# Antibody substitutions against a Thoeris anti-defense 2-like protein

The target was a Thoeris anti-defense 2-like domain-containing protein from Eubacterium.

Target sequence: MNIQEATKASIETGKLMVRKDDPFNRKGISEIRINPTDGPDCCVIHVVKNGKEVRRQRCWNPQAADLVSEEWILVD

Starting antibody Fv, numbered sequentially along each chain: VH: QVQLQESGPGLVKPSETLSLTCAVSGYPILKLLVLGWIRQPPGKGLEWIGSIFFMGSTSYNPSLKSRVTISVDTSKNQFSLKLSSVTAADTAVYYCAGDDFEDDTKMNWGQGTLVTVSS VL: QSVLTQPPSVSAAPGQKVTISCSGSSSDGFRFYVSWYQQLPGTAPKLLIYDDDKRDSGIPDRFSGSKSGTSATLGITGLQTGDEADYYCGTYAKDNAWVFGGGTKLEIK

Here is the predicted structure of the unmutated complex.
């Protein structure tokens, strides 16, 4: 999915977005997940390791590669 | 393994700006998730100053946020701390720290540098 | 910010065991991973345990960590006089705030 499709699907399902080709997704250990909210926290970043959330930060700063990617999927 | 080294003046006058640099070796800083600063006043515990999360925002300790700036120089593989309007209460050992490349739950620390605020 | 609570001090004789507790709030303190640091007098903190229970490279297996609910524990067996130090727990809170306990002084008899 592109980012527009993934964002709509994330809002509809409550699932988080993952860009499969994100360079920070290291060796299947850490995964960057995005919650696209309209609230004051903006889009929230969740960093997940082995199913456990290790970091959370509000106000995601997307790069151009994030915006143009067609490799977005949803995850629980 | 990522290695970190603090540098800067060991003595700063009251009301001036404390300025420190952390040189990062062994890995590009843009590929690390979080970098930050911690301090320890003599005989006291560890105090978080602030952190940079590159895909997010810089976070600061609320008690310090009005006086703190953390910045990055990717061409030098360095990041810095500026703390303005210092007083004797800012005397501490200052540590830089950052994520390990292989494990985001592991933090690597610099050796620390003592900064004394004195007239 | 979140607060991690540690006893101010513990003591034991050489060769004995000790545990050092670290307690957080249910909402913030241990949502994420717990680390343990040793600080010998006049030195920087040294990582002992990360990711709740994993020893850093070169740390002897007489150091152990565990976490359950809002409580974490550092265990040290076979105490040596060189273990006399301050011990800190630490964790990450939301927005990558780093949170530390107040420290525990280990005194060897």
């Amino acid at each position: 999915m592109n980012i527009q499709e993934a964002t709509k699907a994330s809002i509809e399902t409550g699932k988080l977005m993952v860009r499969k080709d994100d360079p920070f997704n290291r060796k299947g250990i850490s995964e960057i997940r995005i919650n696209p909210t309209d609230g004051p926290d903006c889009c929230v970043i969740h960093v997940v390791k082995n199913g456990k959330e290790v970091r959370r930060q509000r106000c995601w700063n997307p790069q151009a590669a994030d915006l143009v990617s067609e490799e977005w999927i949803l995850v629980d | 393994q990522v290695q970190l080294q603090e540098s800067g003046p060991g003595l700063v006058k009251p009301s001036e700006t404390l300025s420190l640099t952390c040189a990062v070796s062994g890995y590009p800083i843009l590929k690390l998730l979080v970098l930050g600063w911690i301090r320890q006043p003599p005989g006291k515990g560890l105090e978080w100053i602030g952190s940079i999360f590159f895909m997010g925002s810089t976070s600061y300790n609320p008690s310090l946020k009005s006086r703190v700036t953390i910045s990055v120089d990717t061409s030098k593989n360095q990041f810095s701390l500026k703390l303005s309007s210092v007083t004797a209460a800012d005397t501490a050992v200052y540590y830089c720290a950052g994520d390990d490349f292989e494990d985001d739950t592991k933090m690597n620390w610099g050796q620390g540098t003592l900064v004394t605020v004195s007239s | 910010q979140s607060v991690l609570t540690q006893p101010p001090s513990v003591s034991a004789a050489p060769g004995q065991k000790v545990t050092i507790s670290c307690s957080g709030s249910s909402s913030d303190g241990f949502r994420f991973y717990v680390s343990w640091y040793q600080q010998l007098p006049g030195t920087a903190p040294k990582l002992l345990i990360y990711d709740d229970d994993k020893r850093d490279s070169g740390i002897p297996d007489r150091f152990s960590g565990s976490k359950s609910g809002t409580s974490a524990t550092l265990g040290i067996t076979g105490l040596q006089t060189g273990d006399e130090a301050d011990y800190y727990c630490g964790t990450y809170a939301k927005d990558n705030a780093w949170v530390f306990g107040g420290g525990t002084k280990l005194e060897i008899k």

All structures and outcomes here were computed predictions, with no experimental check.

## The heavy loops and the light-chain flank

The first step made heavy Lys31→Leu/Ser57→Asn/Asp99→Glu. The lysine had grazed target Phe24 and Arg26, the serine had hydrogen-bonded to target Gln57, and the aspartate had formed a salt bridge with target Arg55. With these substitutions, predicted affinity held about steady, so the starting design remained the parent, the best design so far. Heavy Asn57 kept a backbone bond to target Gln57 and reached Asn61, while heavy Glu99 kept the salt bridge. Similar polar contacts had probably replaced one another.

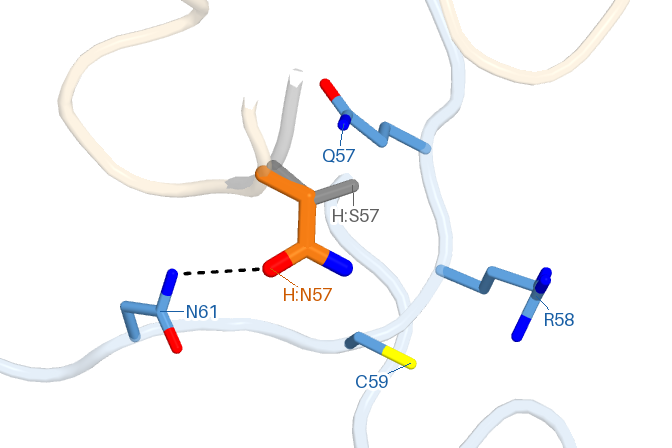
Heavy Ser57→Asn beside target Gln57 and Asn61, with the old side chain gray, the new one orange and target residues blue. Only one of the repeated predictions is pictured each time, with dashes for its possible hydrogen bonds; some don't hold up in repeat predictions, and the text doesn't count them.

Next came heavy Gly56→Leu/Asp104→Tyr and light Asp52→Asn. The glycine's backbone had bonded to target Asn61, heavy Asp104 to target Arg26, Ser30 and Arg55, and light Asp52 had paired with target Lys52. The combination was predicted to impair binding. No reliable pose emerged, but removing two salt-bridging acids may have been costly against this basic surface.

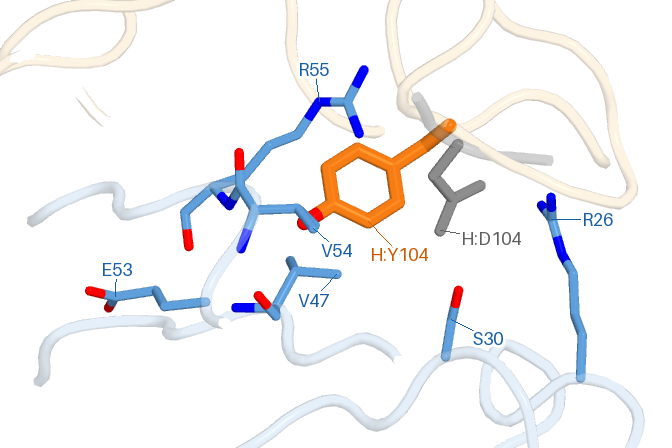
Heavy Asp104→Tyr, overlaid on the parent's pose, near target Arg26, Ser30 and Arg55.

Heavy Ser57→His and light Phe32→Lys/Tyr33→Glu replaced a partner of target Gln57 and two rings lying against target Val54 and its neighbors. The prediction: a worse binder. Its placement was uncertain, though charged side chains would plausibly cover a valine less well than aromatic rings.

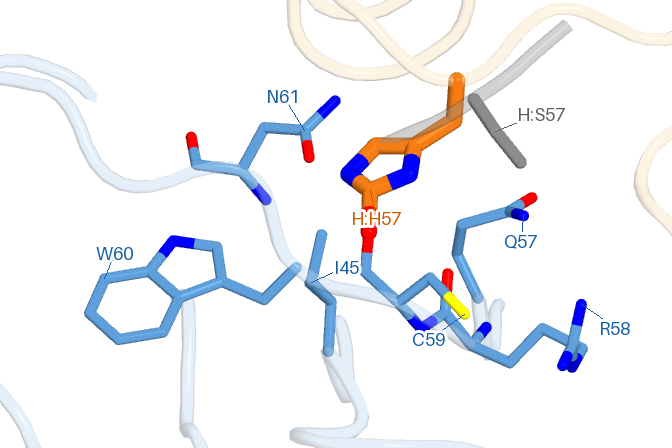
Heavy Ser57→His near target Gln57, Arg58 and Asn61.

Heavy Lys31→Ile/Phe53→Leu/Met55→Gly changed the lysine near target Phe24, a ring resting on target Ile45 and Gln57, and a methionine against target Phe24 and Ile32. Through these substitutions, expected affinity fell. The complex could not be modelled reliably; the smaller residues at heavy positions 53 and 55 may have left hydrophobic surface uncovered.

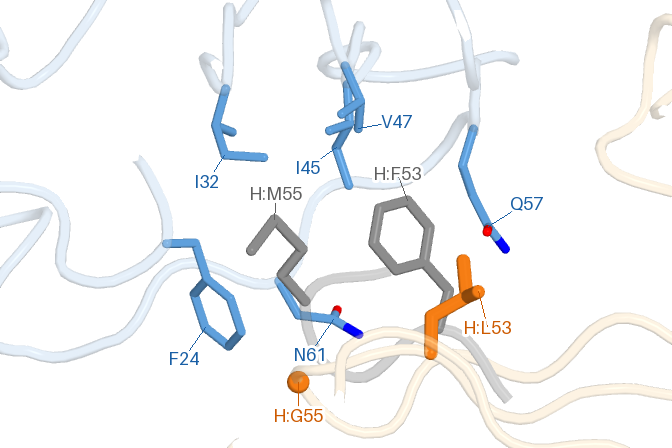
Heavy Phe53→Leu/Met55→Gly, overlaid on the parent's pose, near target Phe24, Ile32 and Ile45.

The following step made heavy Val34→Pro/Ser59→Gly/Asp99→Phe/Asp103→Glu. Heavy Val34 and Asp99 had met target Arg55, the serine had brushed target Gln57, and heavy Asp103 had paired with target Lys49. Modelled binding weakened. Without a dependable pose, the loss of an acid beside target Arg55 was only one possible cause.

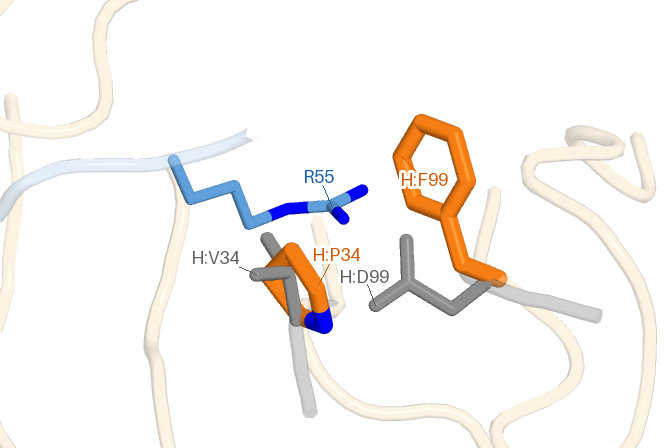
Heavy Val34→Pro/Asp99→Phe, overlaid on the parent's pose, beside target Arg55.

Heavy Gly56→Pro/Asp104→Ile and light Tyr33→Arg altered residues that had contacted target Asn61, Arg26 and Lys52, respectively. The computed result: a weaker binder. Its contacts were unresolved, but the new arginine may have been repelled by target Lys52.

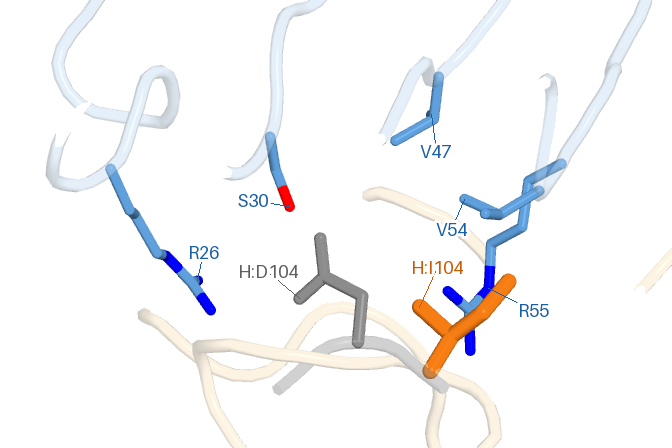
Heavy Asp104→Ile, overlaid on the parent's pose, near target Arg26, Ser30 and Val47.

Heavy Phe54→Val/Phe101→Leu/Asp104→Pro followed. Heavy Phe54 had made no steady contact, heavy Phe101 had a backbone bond to target Arg26, and the aspartate had a salt bridge with that arginine. With these changes, predicted affinity rose, and the variant became the parent. Heavy Leu101 settled against target Phe24, and heavy Pro104 against target Ser30 and Val47, while heavy Tyr27 and Glu102 took up target Arg26. The gain may have come from adding nonpolar packing while keeping that charge partnered, though no substitution was tested alone.

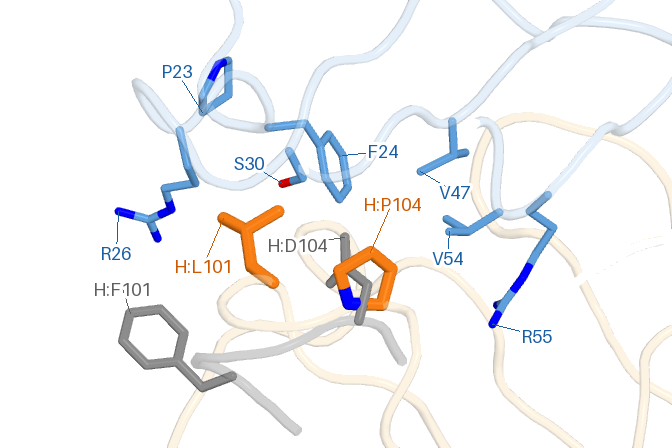
Heavy Phe101→Leu/Asp104→Pro among target Phe24, Arg26, Ser30 and Val47.

## Around the target strand bearing Arg55

Heavy Phe53→Thr/Thr105→Leu came with light Phe32→Met/Asn96→Thr. Both rings had pressed against target Arg55 and nearby residues, the threonine had hydrogen-bonded to target Lys49, and the asparagine had skimmed target Arg56 and Gln57. This set was predicted to impair binding severely. No trustworthy pose was found; losing two broad aromatic surfaces along one strand was a plausible cause.

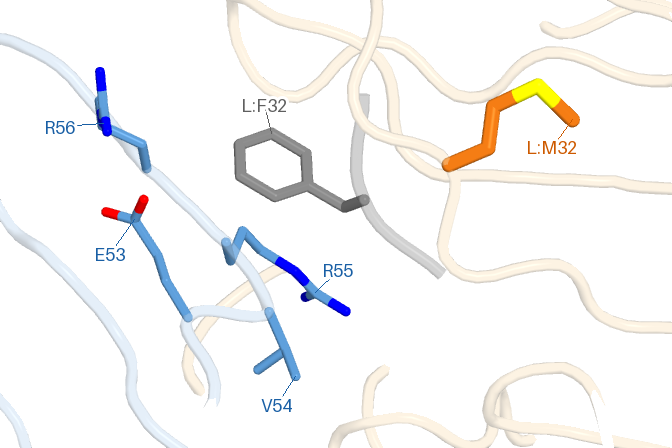
Light Phe32→Met, overlaid on the parent's pose, along target Glu53 to Arg56.

Heavy Tyr27→Val/Asp99→Glu and light Tyr92→Phe replaced, in order, a hydrogen-bond partner of target Arg26, an acid paired with target Arg55, and a ring lying on Arg55. The prediction: a better binder, which became the parent. Heavy Val27 had no steady contact, but heavy Glu99 now paired with target Arg26 in place of heavy Glu102. Light Phe92 kept the packing, suggesting that the hydroxyl was dispensable. Heavy Glu99 had also appeared in the neutral first step, so any benefit from it probably depended on its surroundings.

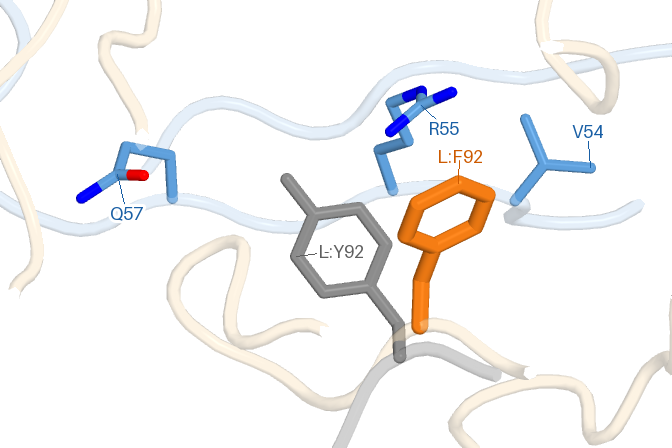
Light Tyr92→Phe beside target Val54, Arg55 and Gln57.

Heavy Gly56→Phe and light Asp51→Trp/Lys54→Trp introduced three rings. The glycine had lightly touched target Trp60, Asn61 and their neighbors; the aspartate had paired with target Lys49, which the lysine only grazed. With this set, modelled affinity fell sharply. The geometry was uncertain, but trading a salt bridge for bulky rings may have both cost attraction and crowded the interface.

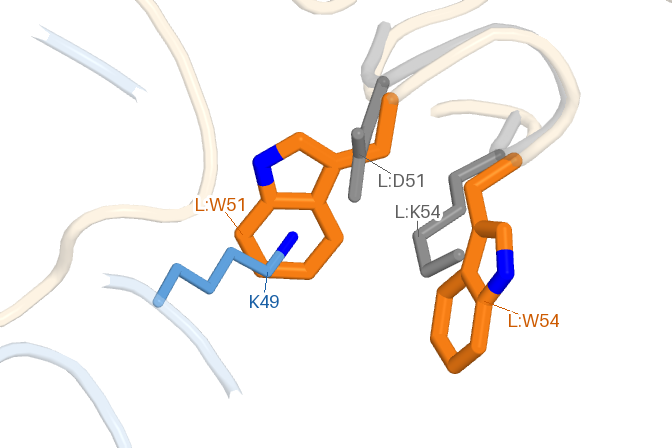
Light Asp51→Trp/Lys54→Trp, overlaid on the parent's pose, near target Lys49.

## Heavy CDR2 and the neighboring loops

The next step made heavy Lys31→Leu/Gly56→Arg/Ser57→Asn/Thr58→Leu. The lysine and glycine had made only glancing contacts, the serine had bonded to target Gln57 and the Arg58 backbone, and the threonine had no steady partner. These substitutions were predicted to improve binding, and all were carried forward.

The pose shifted. Heavy Arg56 formed salt bridges with target Asp22 and Asp66 and a hydrogen bond with Gln63, despite lying near the like charge of target Arg19. Heavy Asn57 bonded to the backbone of target Cys59 and Asn61, and heavy Leu31 rested on target Pro23. Those two substitutions had brought no net gain in the first step, which made the arginine's reach to the acids an attractive, though unproven, explanation.

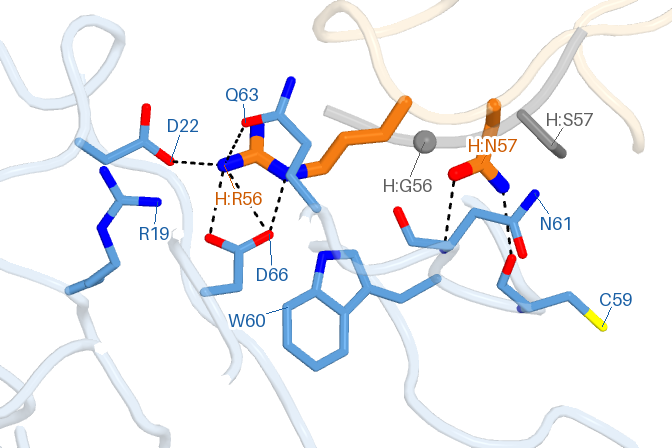
Heavy Gly56→Arg/Ser57→Asn near target Asp22, Asn61, Gln63 and Asp66, with the old binder overlaid on the new pose.

Heavy Leu30→Asn/Phe53→Glu/Thr105→Ser came with light Phe30→Leu. Heavy Phe53 had covered target Ile45, Val47, Arg55 and Gln57, light Phe30 had rested on target Arg56, and the other two had made marginal contacts. The computed result: a much worse binder. It had no well-defined pose, but burying a carboxylate against isoleucine and valine would likely have been costly.

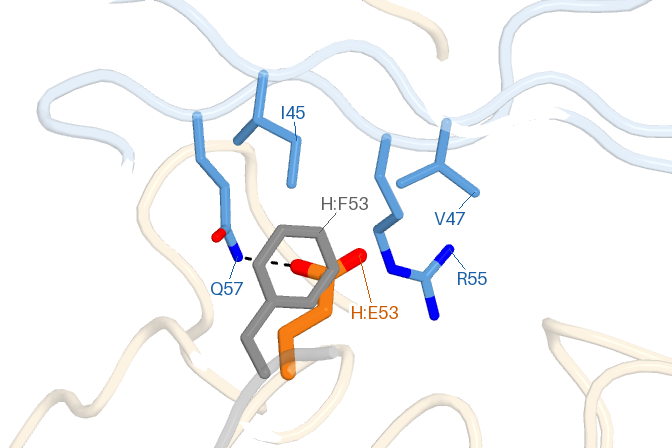
Heavy Phe53→Glu among target Ile45, Val47, Arg55 and Gln57.

Heavy Leu30→Ser/Met55→Asn/Glu102→Asp changed a leucine grazing target Phe24, a methionine packed against it, and a glutamate contacting target Arg26, Ile29 and Lys49. Through these changes, expected affinity dropped steeply. Heavy Asn55 kept a backbone bond to target Gln63 but lost the packing, and heavy Asp102 formed its salt bridge with target Lys49 instead of Arg26. Heavy Arg56 also lost its bridge to target Asp66. The shorter side chains seemed unable to reach the old partners.

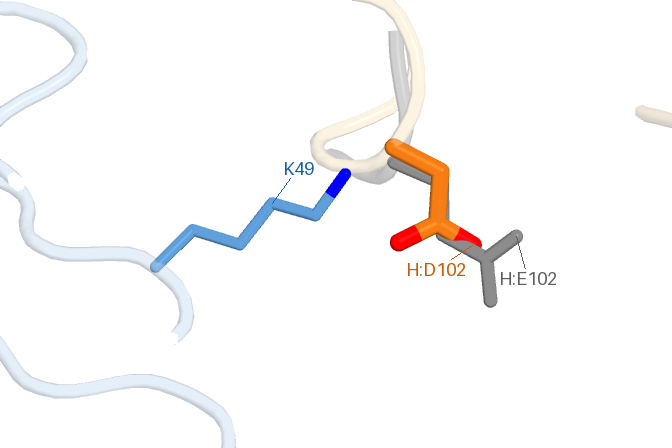
Heavy Glu102→Asp beside target Lys49, with the old binder overlaid on the new pose.

Heavy Met55→Asn was then combined with light Phe30→Gly/Lys94→Asp. The methionine had lain against target Phe24 and the ring against target Arg56, while the lysine had brushed target Gln57. The set was predicted to weaken binding. Both packing contacts disappeared, and light Asp94 only skimmed target Arg56 to Arg58, apparently offering little in return.

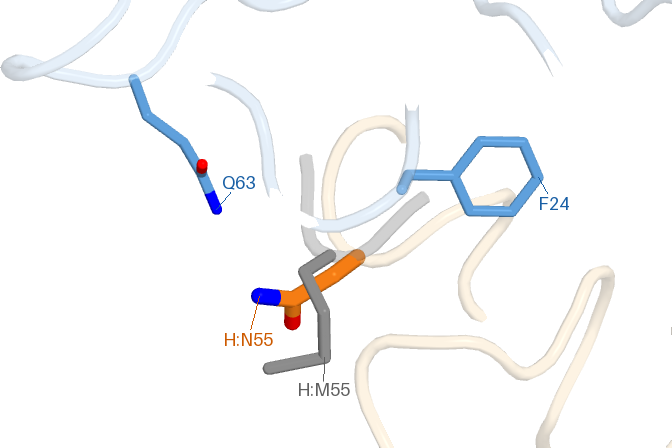
Heavy Met55→Asn near target Phe24 and Gln63.

Heavy Phe53→Leu/Met55→Asn/Glu102→Asp revisited the partners of target Ile45, Phe24 and Arg26, respectively. The prediction: a worse binder. Heavy Leu53 still met target Val47 and Arg55 but no longer Ile45 or Gln57. Heavy Asn55 kept only its backbone bond, and heavy Asp102 scarcely reached target Lys49. Even substitutions that preserved hydrophobicity or charge seemed to sacrifice useful reach.

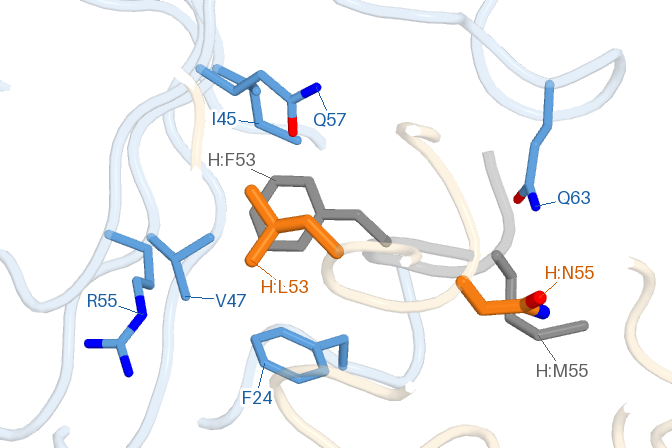
Heavy Phe53→Leu/Met55→Asn among target Phe24, Ile45, Val47 and Gln57.

## The target's Phe24 loop and Arg55–Gln57 stretch

Heavy Leu31→Phe/Val54→Thr and light Phe92→Ser replaced residues resting on target Pro23, on Phe24, and on Arg55 and Gln57, respectively. With them, predicted affinity fell. Heavy Phe31 moved onto target Arg26 and heavy Thr54 met target Phe24 and Ile32, but light Ser92 hardly touched target Arg55. The missing light-chain ring was a likely contributor.

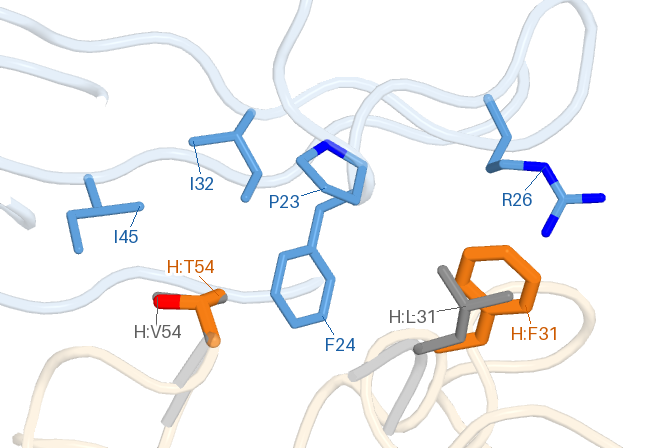
Heavy Leu31→Phe/Val54→Thr near target Pro23, Phe24, Arg26 and Ile32.

Heavy Leu32→Glu/Arg56→Gly came with light Phe30→Lys. The leucine had grazed target Phe24, the arginine had bridged target Asp22 and Asp66, and the ring had lain on target Arg56. Predicted binding suffered greatly. No pose was dependable, but the glycine could not form those salt bridges, and the lysine may have faced a like charge.

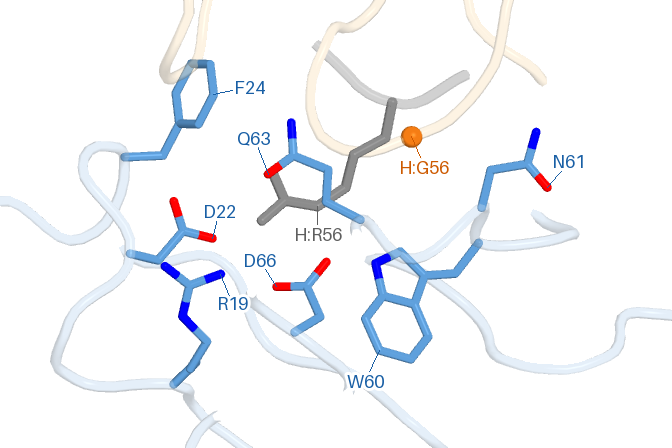
Heavy Arg56→Gly, overlaid on the parent's pose, near target Asp22, Gln63 and Asp66.

Heavy Phe53→Tyr/Leu101→Ile came with light Ala93→Val. The ring had spanned target Ile45, Val47, Arg55 and Gln57, the leucine had met target Phe24, Arg26 and Ser30, and the alanine had a backbone bond to target Gln57. The computed result: a weaker binder. Heavy Tyr53 packed only against target Gln57, heavy Ile101 lost target Ser30, and light Val93 made no steady contact. The fit seemed sensitive even to an added hydroxyl or altered branching.

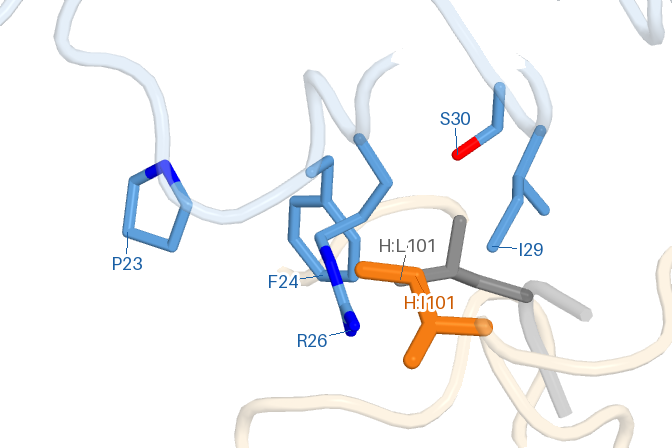
Heavy Leu101→Ile near target Phe24, Arg26 and Ser30.

## The whole interface

The best design carried heavy Tyr27→Val/Lys31→Leu/Phe54→Val/Gly56→Arg/Ser57→Asn/Thr58→Leu/Asp99→Glu/Phe101→Leu/Asp104→Pro and light Tyr92→Phe. It was predicted to bind far better than the start, with moderate confidence in its modelled interface.

Final sequence: VH: QVQLQESGPGLVKPSETLSLTCAVSGVPILLLLVLGWIRQPPGKGLEWIGSIFVMRNLSYNPSLKSRVTISVDTSKNQFSLKLSSVTAADTAVYYCAGEDLEDPTKMNWGQGTLVTVSS VL: QSVLTQPPSVSAAPGQKVTISCSGSSSDGFRFYVSWYQQLPGTAPKLLIYDDDKRDSGIPDRFSGSKSGTSATLGITGLQTGDEADYYCGTFAKDNAWVFGGGTKLEIK

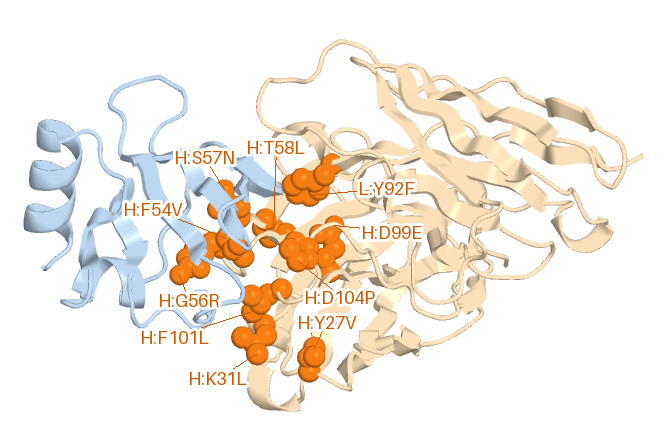
The final complex, with the target pale blue, the binder pale orange and side chains differing from the start as orange spheres.

The predictions favored closely fitted nonpolar cover: heavy Phe53 over target Ile45 and Val47, heavy Val54, Met55 and Leu101 around target Phe24, and heavy Pro104 against target Lys49 and Val54. They also favored rings at light positions 30 and 92, along target Arg55 to Gln57. Around this packing they preferred long charged side chains, with heavy Arg56 reaching target Asp22 and Asp66, and heavy Glu99 and Glu102 meeting target Arg55 and Arg26. Heavy Asn57 added hydrogen bonds to the target backbone.

They disfavored sets that replaced heavy Phe53, shortened heavy Met55 or Glu102, removed light-chain rings, or introduced positive charges beside target Lys52 or Arg56. Because substitutions always came in groups, each single-position preference remained an inference.